# Reading an antibody interface: an Fv against a DUF3806 protein

The starting design is an antibody Fv, a pair of heavy and light variable domains, set against the helices and loops of a bacterial DUF3806 domain-containing protein.

Target sequence: MEQRVEAPNDEDLARIERQREWVRGHFEPASQPLYEEYDQKLRLLDAILQNGWIEPSETWKLQSLGITLGDAFVQRCGFEWVSVEDEYGRDPALRLPGTTIILYPLTMISKRVERGESVDVYSLIDGVAQKADELRASLQQPT

Starting design: VH: QVQLQESGPGLVKPSQTLSLTCSFSGFSLSTSIGGVGWIRQPSGKGLEWLAYIWADGRTNYNPSLKSRLTISKDTSKNQVSLKITSVTAADTAVYFCARRGQHGLDYWGQGTLVTVSS VL: DIQMTQSTSSLSASVGDRVTITCRASQRIFIFLAWYQQKPGKAVKLLIYYTSKLLSGVPSRFSGSGSGTDYTLTISSLQQEDFATYFCQQSYSRPYTFGQGTKLEIK

A model of the two together, with the target as the first chain:
């Protein structure tokens, strides 16, 4: 299976922004700048998950939560948005710069919801941040 | 077609455990991500949220009552139960169960009065 | 805890009047506010969710608005069947608290 990993094109960026807008729209217009704050992203995701009854089949909504989670990974862990094209299609993803490490935030929430699992976004991002730090440290010790 | 019905003892003595059952139809907690909640209303007063139980088994409790509350479900019977231990006169209220749906508490039972009295 | 305050406990109005019921949160709750109607002898009804979205089957004379901490339910032309008690509830943070209720009396 061959992957193509590249910078997001205009269609990718437009998709990401539409899904951000759906999540950000849970703030009233005057409060939408709060979306840019790391802690406010996590708080908003938690509120939507605890109150927005989203069916497992509502893929676009679940992916939109994944986009916002991905924005939080960019802020907390230093990931960058990329596009990944493979046998399943073309989707936004996150790469840890200077590495081959790829995260797929669009499915992190949706897969848990599909399995009937609860989602704790704080625990999820803390776990990824710890793993990213460990992997980064191991790659910075060349031999 | 969604319906919920509360059942309870009507009268409970102080210090005893109050047990309530919500029987529902028209939806299932085995196949959805929604939930069922318990809300109470003391006579002439407002509504007080008590607890949710979700299809995935998560529970949420009102922190002020958490030590006395237990919510549980029997998915095969389409029932949700609430227990309140060590009751006092302050627990006298009409008790409602309601479905926690996509938009909030969208279907409610008619309520059942529970009186705590010696 | 987020406290929800409905400062008016009882309100009298005539059929045909425009009625506004207010609800204030002790901290920001954004769009996470709902309105419920309770009539004697009837099941409680959800009217409005996410501040302003009308539940299917609810008459269009009902509307909701607000932001941050200050929210309103408006009935544009009061009808006889609108005699009820109205509660707001926030769903932003646990515990999911209700306002004390506003009893609408038609006169």

Numbering runs sequentially along each chain, not by an antibody scheme. Binder residues are marked heavy or light, and all others belong to the target.

The light chain lays aromatic rings across a largely helical surface. Light F30 rests against F27, S31 and L34, light F32 against H26, L44, A47 and I48, and light Y92 against R43 and A47. Light S91 and heavy R100 both hydrogen-bond to N51. Heavy I33 and heavy Q102 meet the loop around W53, while heavy R58 reaches Q50 and S118.

All structures and binding changes here are computed, not measured. Each design is built from, and compared with, the incumbent, the best design so far.

## 1. Heavy I33→S

With heavy I33→S, the binder is predicted to bind about as readily as before. In CDR-H1, isoleucine lies against W53, E55 and P56, whereas serine hydrogen-bonds to E55. The polar contact may roughly repay the lost packing. The starting design remains the incumbent.

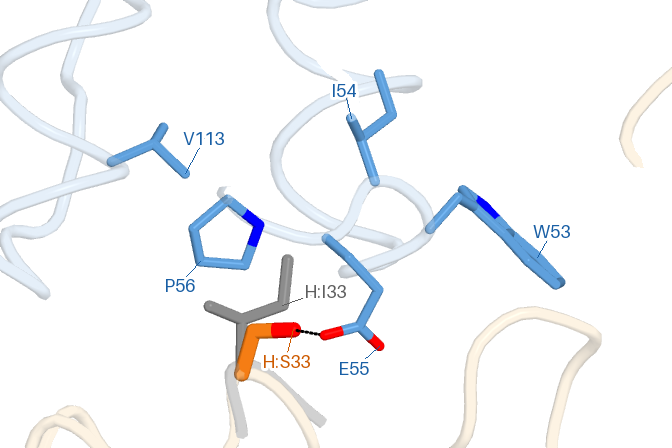
Heavy I33→S near target W53, E55 and P56, with the old side chain gray, the new one orange and target residues blue. Each close-up shows one of several predicted models, with close polar atoms joined by dashes; a bond that most other predictions lack is treated as absent in the text.

## 2. Heavy R58→Y and heavy Q102→W

The binder bearing heavy R58→Y and heavy Q102→W is expected to stick far worse than the incumbent. The CDR-H2 arginine hydrogen-bonds to Q50, and the CDR-H3 glutamine to E58 and the W53 backbone. The variant cannot be placed reliably, so its contacts are unknown. Rigid rings may suit these polar sites poorly, but either mutation could be responsible. Neither is kept.

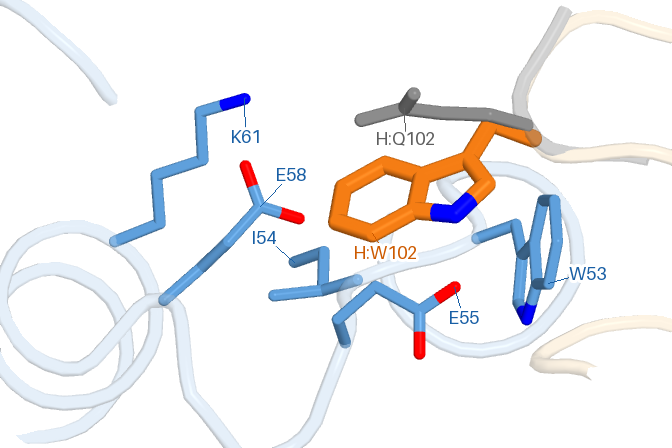
Heavy Q102→W near target W53, E55 and E58, with the variant laid onto the earlier design's pose.

## 3. Heavy G34→Q and light F30→L

Here heavy G34→Q with light F30→L lowers predicted binding. The CDR-H1 glycine only grazes W53, while the CDR-L1 phenylalanine covers F27, S31 and L34. Where the replacements sit is uncertain. Glutamine might crowd its loop, or leucine might cover the patch less fully than a flat ring. The incumbent stays.

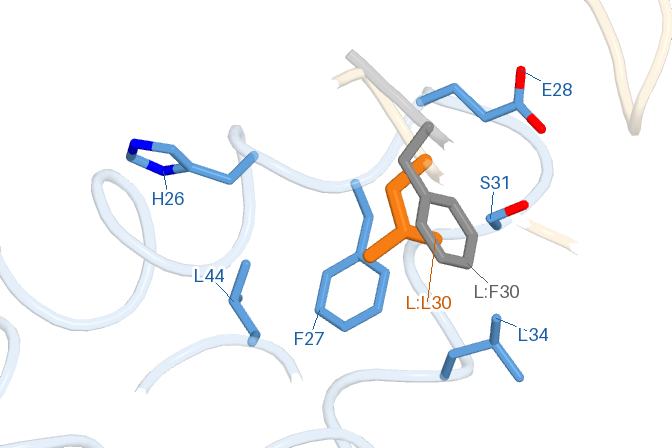
Light F30→L near target F27, S31 and L34.

## 4. Heavy R58→N

The heavy R58→N variant's predicted affinity increases. Arginine hydrogen-bonds to Q50 and leans on S118. Asparagine gives up Q50 and hydrogen-bonds to S118, and heavy I33 gains contact with V113. A short, neutral amide seems to fit beside this target loop better than a long, charged side chain. This design becomes the incumbent.

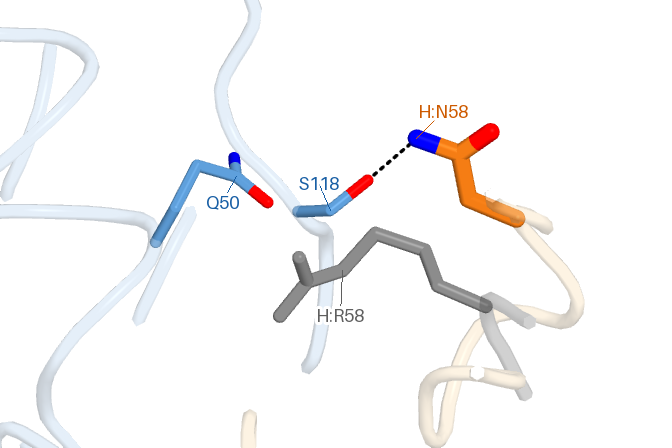
Heavy R58→N near target Q50 and S118.

## 5. Heavy R100→S and light F30→I

When you put heavy R100→S and light F30→I into the binder, modelled affinity falls sharply. In the incumbent, the CDR-H3 arginine hydrogen-bonds to the Q50 backbone and rests on N51, and the phenylalanine retains its patch around F27 and L34. No trustworthy arrangement emerges for the variant. Serine is probably too short to reach that backbone, and branched isoleucine may be a poor substitute for a ring. Both mutations are dropped.

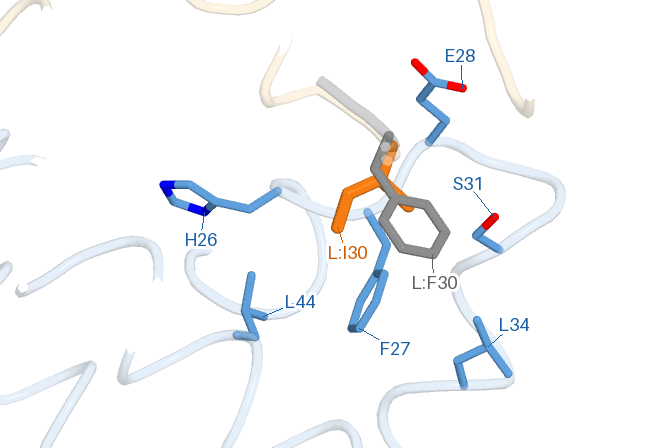
Light F30→I beside target F27, S31 and L34.

## 6. Light F30→K and light S91→T

Given light F30→K and light S91→T, the binder is predicted to bind far less readily. The mutations replace the ring over F27 and L34 and the CDR-L3 serine that hydrogen-bonds to N51 through both backbone and side chain. With the new docking in doubt, we can only infer causes: lysine brings charge to a largely nonpolar patch, and threonine's extra methyl may crowd N51. Neither is carried forward.

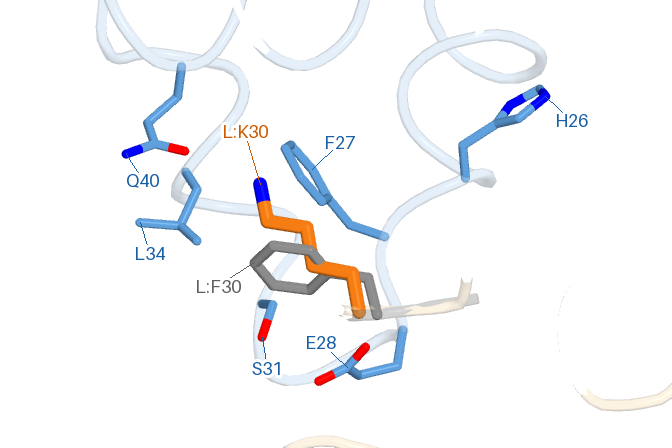
Light F30→K near target F27, S31 and L34, with the variant superimposed on the earlier design's pose.

## 7. Heavy D56→N and light S93→K

The binder bearing heavy D56→N and light S93→K sticks far worse than the incumbent in the prediction. The CDR-H2 aspartate lies against E117 and hydrogen-bonds to both the backbone and side chain of S118, while the CDR-L3 serine merely brushes R43. The variant's contacts are unresolved. Asparagine swaps an accepting oxygen for a donor group, which may disturb the bonds to S118, and lysine may repel R43. The incumbent stands.

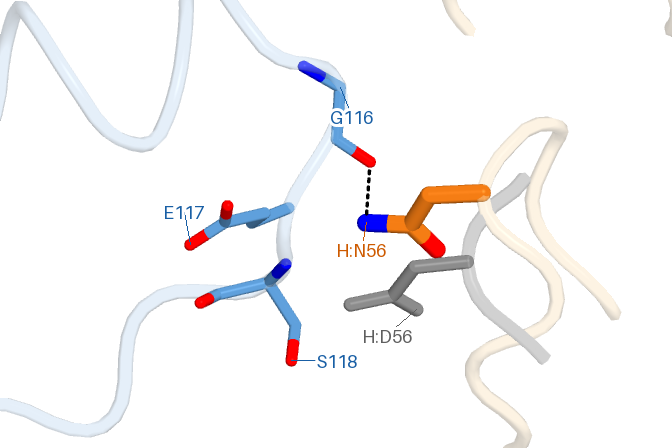
Heavy D56→N near target G116, E117 and S118.

## 8. Heavy D56→L and light F30→A

Here heavy D56→L with light F30→A greatly lowers computed binding. Leucine cannot reproduce aspartate's side-chain hydrogen bonds to S118, and alanine offers only a methyl where the ring covers F27, S31 and L34. Either loss could matter, though the modelled complex is too uncertain to show what replaces those contacts. The pair is set aside.

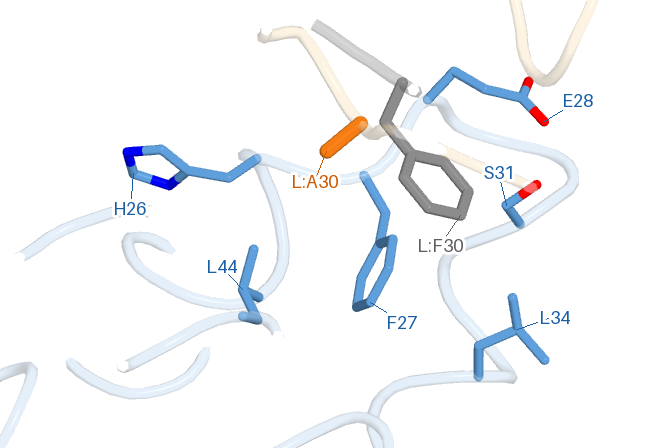
Light F30→A beside target F27, S31 and L34.

## 9. Heavy D56→G

The heavy D56→G variant's predicted affinity decreases steeply. Aspartate's contacts with E117 and S118 give way to a backbone-to-backbone hydrogen bond with G116. Heavy N58 now presses against S118, and heavy I33 loses V113. Because this mutation comes alone, it isolates the position: the carboxylate's grip on S118 appears important, in keeping with the asparagine and leucine designs. The incumbent keeps its aspartate.

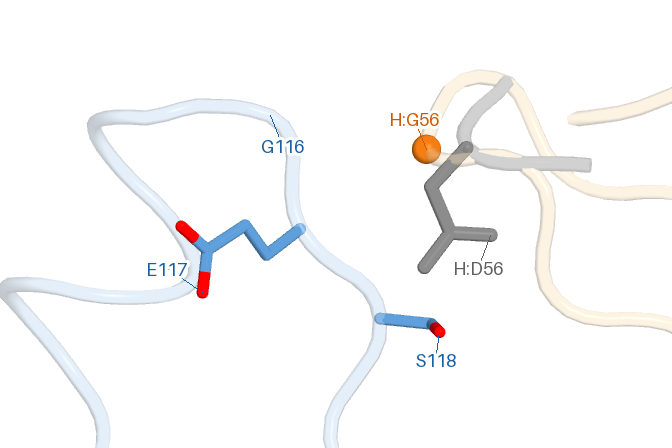
Heavy D56→G beside target G116, E117 and S118.

## 10. Heavy T59→A and heavy Q102→K

When you put heavy T59→A and heavy Q102→K into the binder, predicted affinity rises. Heavy position 59, in CDR-H2, has no consistent target contact before or after. In the incumbent, heavy Q102 simply rests against W53. Lysine keeps that contact and adds a hydrogen bond between the two backbones. Its charge may also suit nearby E55 and E58, but an indirect contribution from alanine cannot be excluded. Both mutations enter the new incumbent.

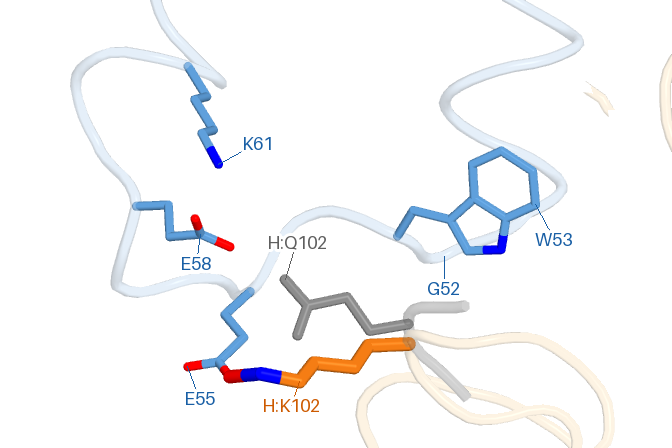
Heavy Q102→K near target W53, E55 and E58.

## 11. Heavy R100→K and light Y96→W

With heavy R100→K and light Y96→W, the binder is expected to bind more readily. Lysine preserves arginine's hydrogen bond to the Q50 backbone, adds one to the N51 backbone, and shifts its packing from Q50 to N51. In CDR-L3, tyrosine scarcely reaches Q50, whereas the larger tryptophan lies against it. The two may complement each other, an amine serving the carbonyls at the helix end while a ring covers Q50. Both are carried forward.

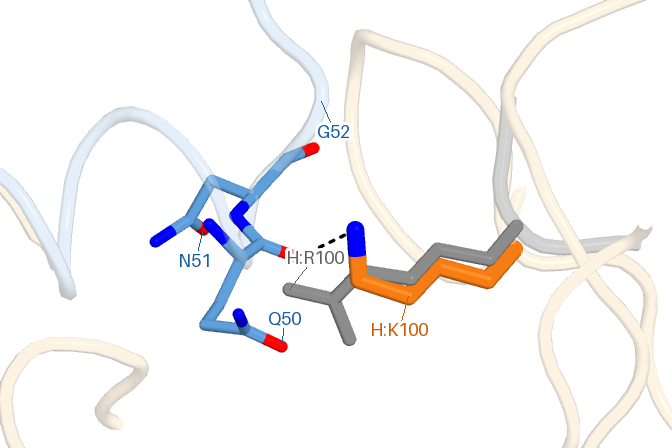
Heavy R100→K near target Q50, N51 and G52.

## 12. Light I31→T

The binder bearing light I31→T is predicted to stick better than the incumbent. The CDR-L1 isoleucine touches H26, threonine makes no lasting target contact, and light Y92 gains packing against L44. A smaller, more polar residue may let the light chain settle differently, although the contacts do not fully explain the gain. This design takes over as incumbent.

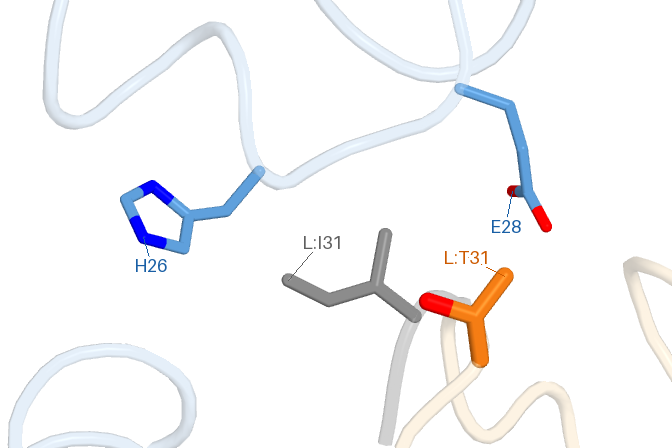
Light I31→T near target H26 and E28.

## 13. Heavy W54→Y

Here heavy W54→Y keeps modelled binding roughly steady. The CDR-H2 tryptophan lies against Q50 and S118. Tyrosine retains S118 and hydrogen-bonds to Q50. Meanwhile, heavy K100 loses its bond to the N51 backbone, light S67 its packing against E28, and light R94 its packing against Q50. Gains and losses appear to cancel, and the incumbent keeps tryptophan.

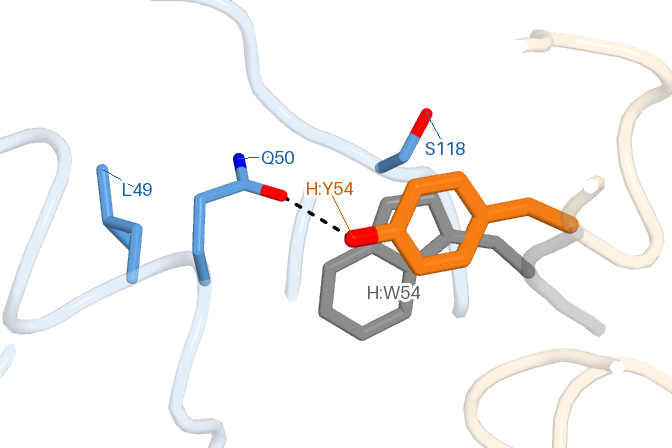
Heavy W54→Y near target L49, Q50 and S118.

## 14. Light S91→D and light S93→G

For the variant with light S91→D and light S93→G, predicted affinity decreases greatly. Light S91 hydrogen-bonds to N51, but aspartate only skims A47 and N51. Light position 93 remains marginal to R43. Heavy K100 also loses its hold on N51, and heavy I33 loses P56. A carboxylate may disrupt the site where both chains meet N51, though glycine could also loosen the loop. Neither mutation is kept.

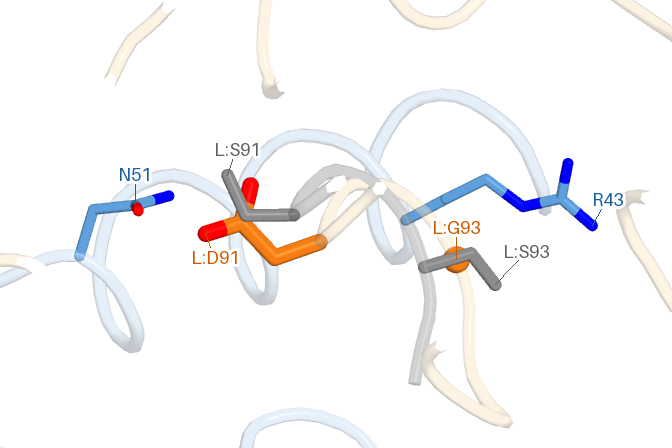
Light S91→D and light S93→G near target R43 and N51.

## What the target asks of a binder

The best overall is design 12, predicted to bind far better than the start and modelled with a confident interface. It carries heavy R58→N, T59→A, R100→K and Q102→K, with light I31→T and Y96→W.

Final design: VH: QVQLQESGPGLVKPSQTLSLTCSFSGFSLSTSIGGVGWIRQPSGKGLEWLAYIWADGNANYNPSLKSRLTISKDTSKNQVSLKITSVTAADTAVYFCARKGKHGLDYWGQGTLVTVSS VL: DIQMTQSTSSLSASVGDRVTITCRASQRIFTFLAWYQQKPGKAVKLLIYYTSKLLSGVPSRFSGSGSGTDYTLTISSLQQEDFATYFCQQSYSRPWTFGQGTKLEIK

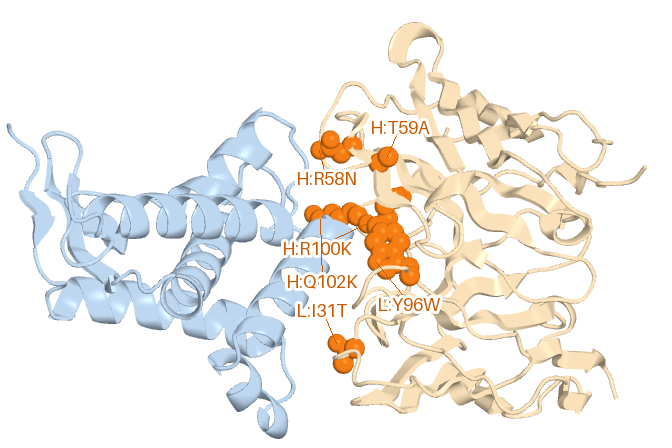
The final complex, with the target pale blue, the binder pale orange and side chains that differ from the start as orange spheres.

The predictions favor a polar center flanked by aromatic rings. At the center, small light S91 and positive heavy K100 hydrogen-bond to N51, while light W96 and heavy W54 cover Q50. Light F30 lies over F27 and L34, and light F32 and light Y92 over L44 and A47. Every design replacing light F30 fares worse, although each also carries another mutation.

At the S118 loop, the predictions favor short polar side chains, heavy D56 and heavy N58, each supported by a single mutation. Near acidic residues they favor positive ones: in the final model, heavy K102 pairs with E55, light R28 with E28 and light R94 with D46. Threonine is preferred to isoleucine at light 31, while heavy 33 tolerates serine and heavy 54 tyrosine.

The clearest change to avoid is losing the heavy D56 carboxylate. On the weaker evidence of paired mutations, the predictions also discourage removing the light F30 ring, enlarging or charging light S91, cutting heavy 100 down to serine, and placing bulky aromatics at heavy 58 and 102 together.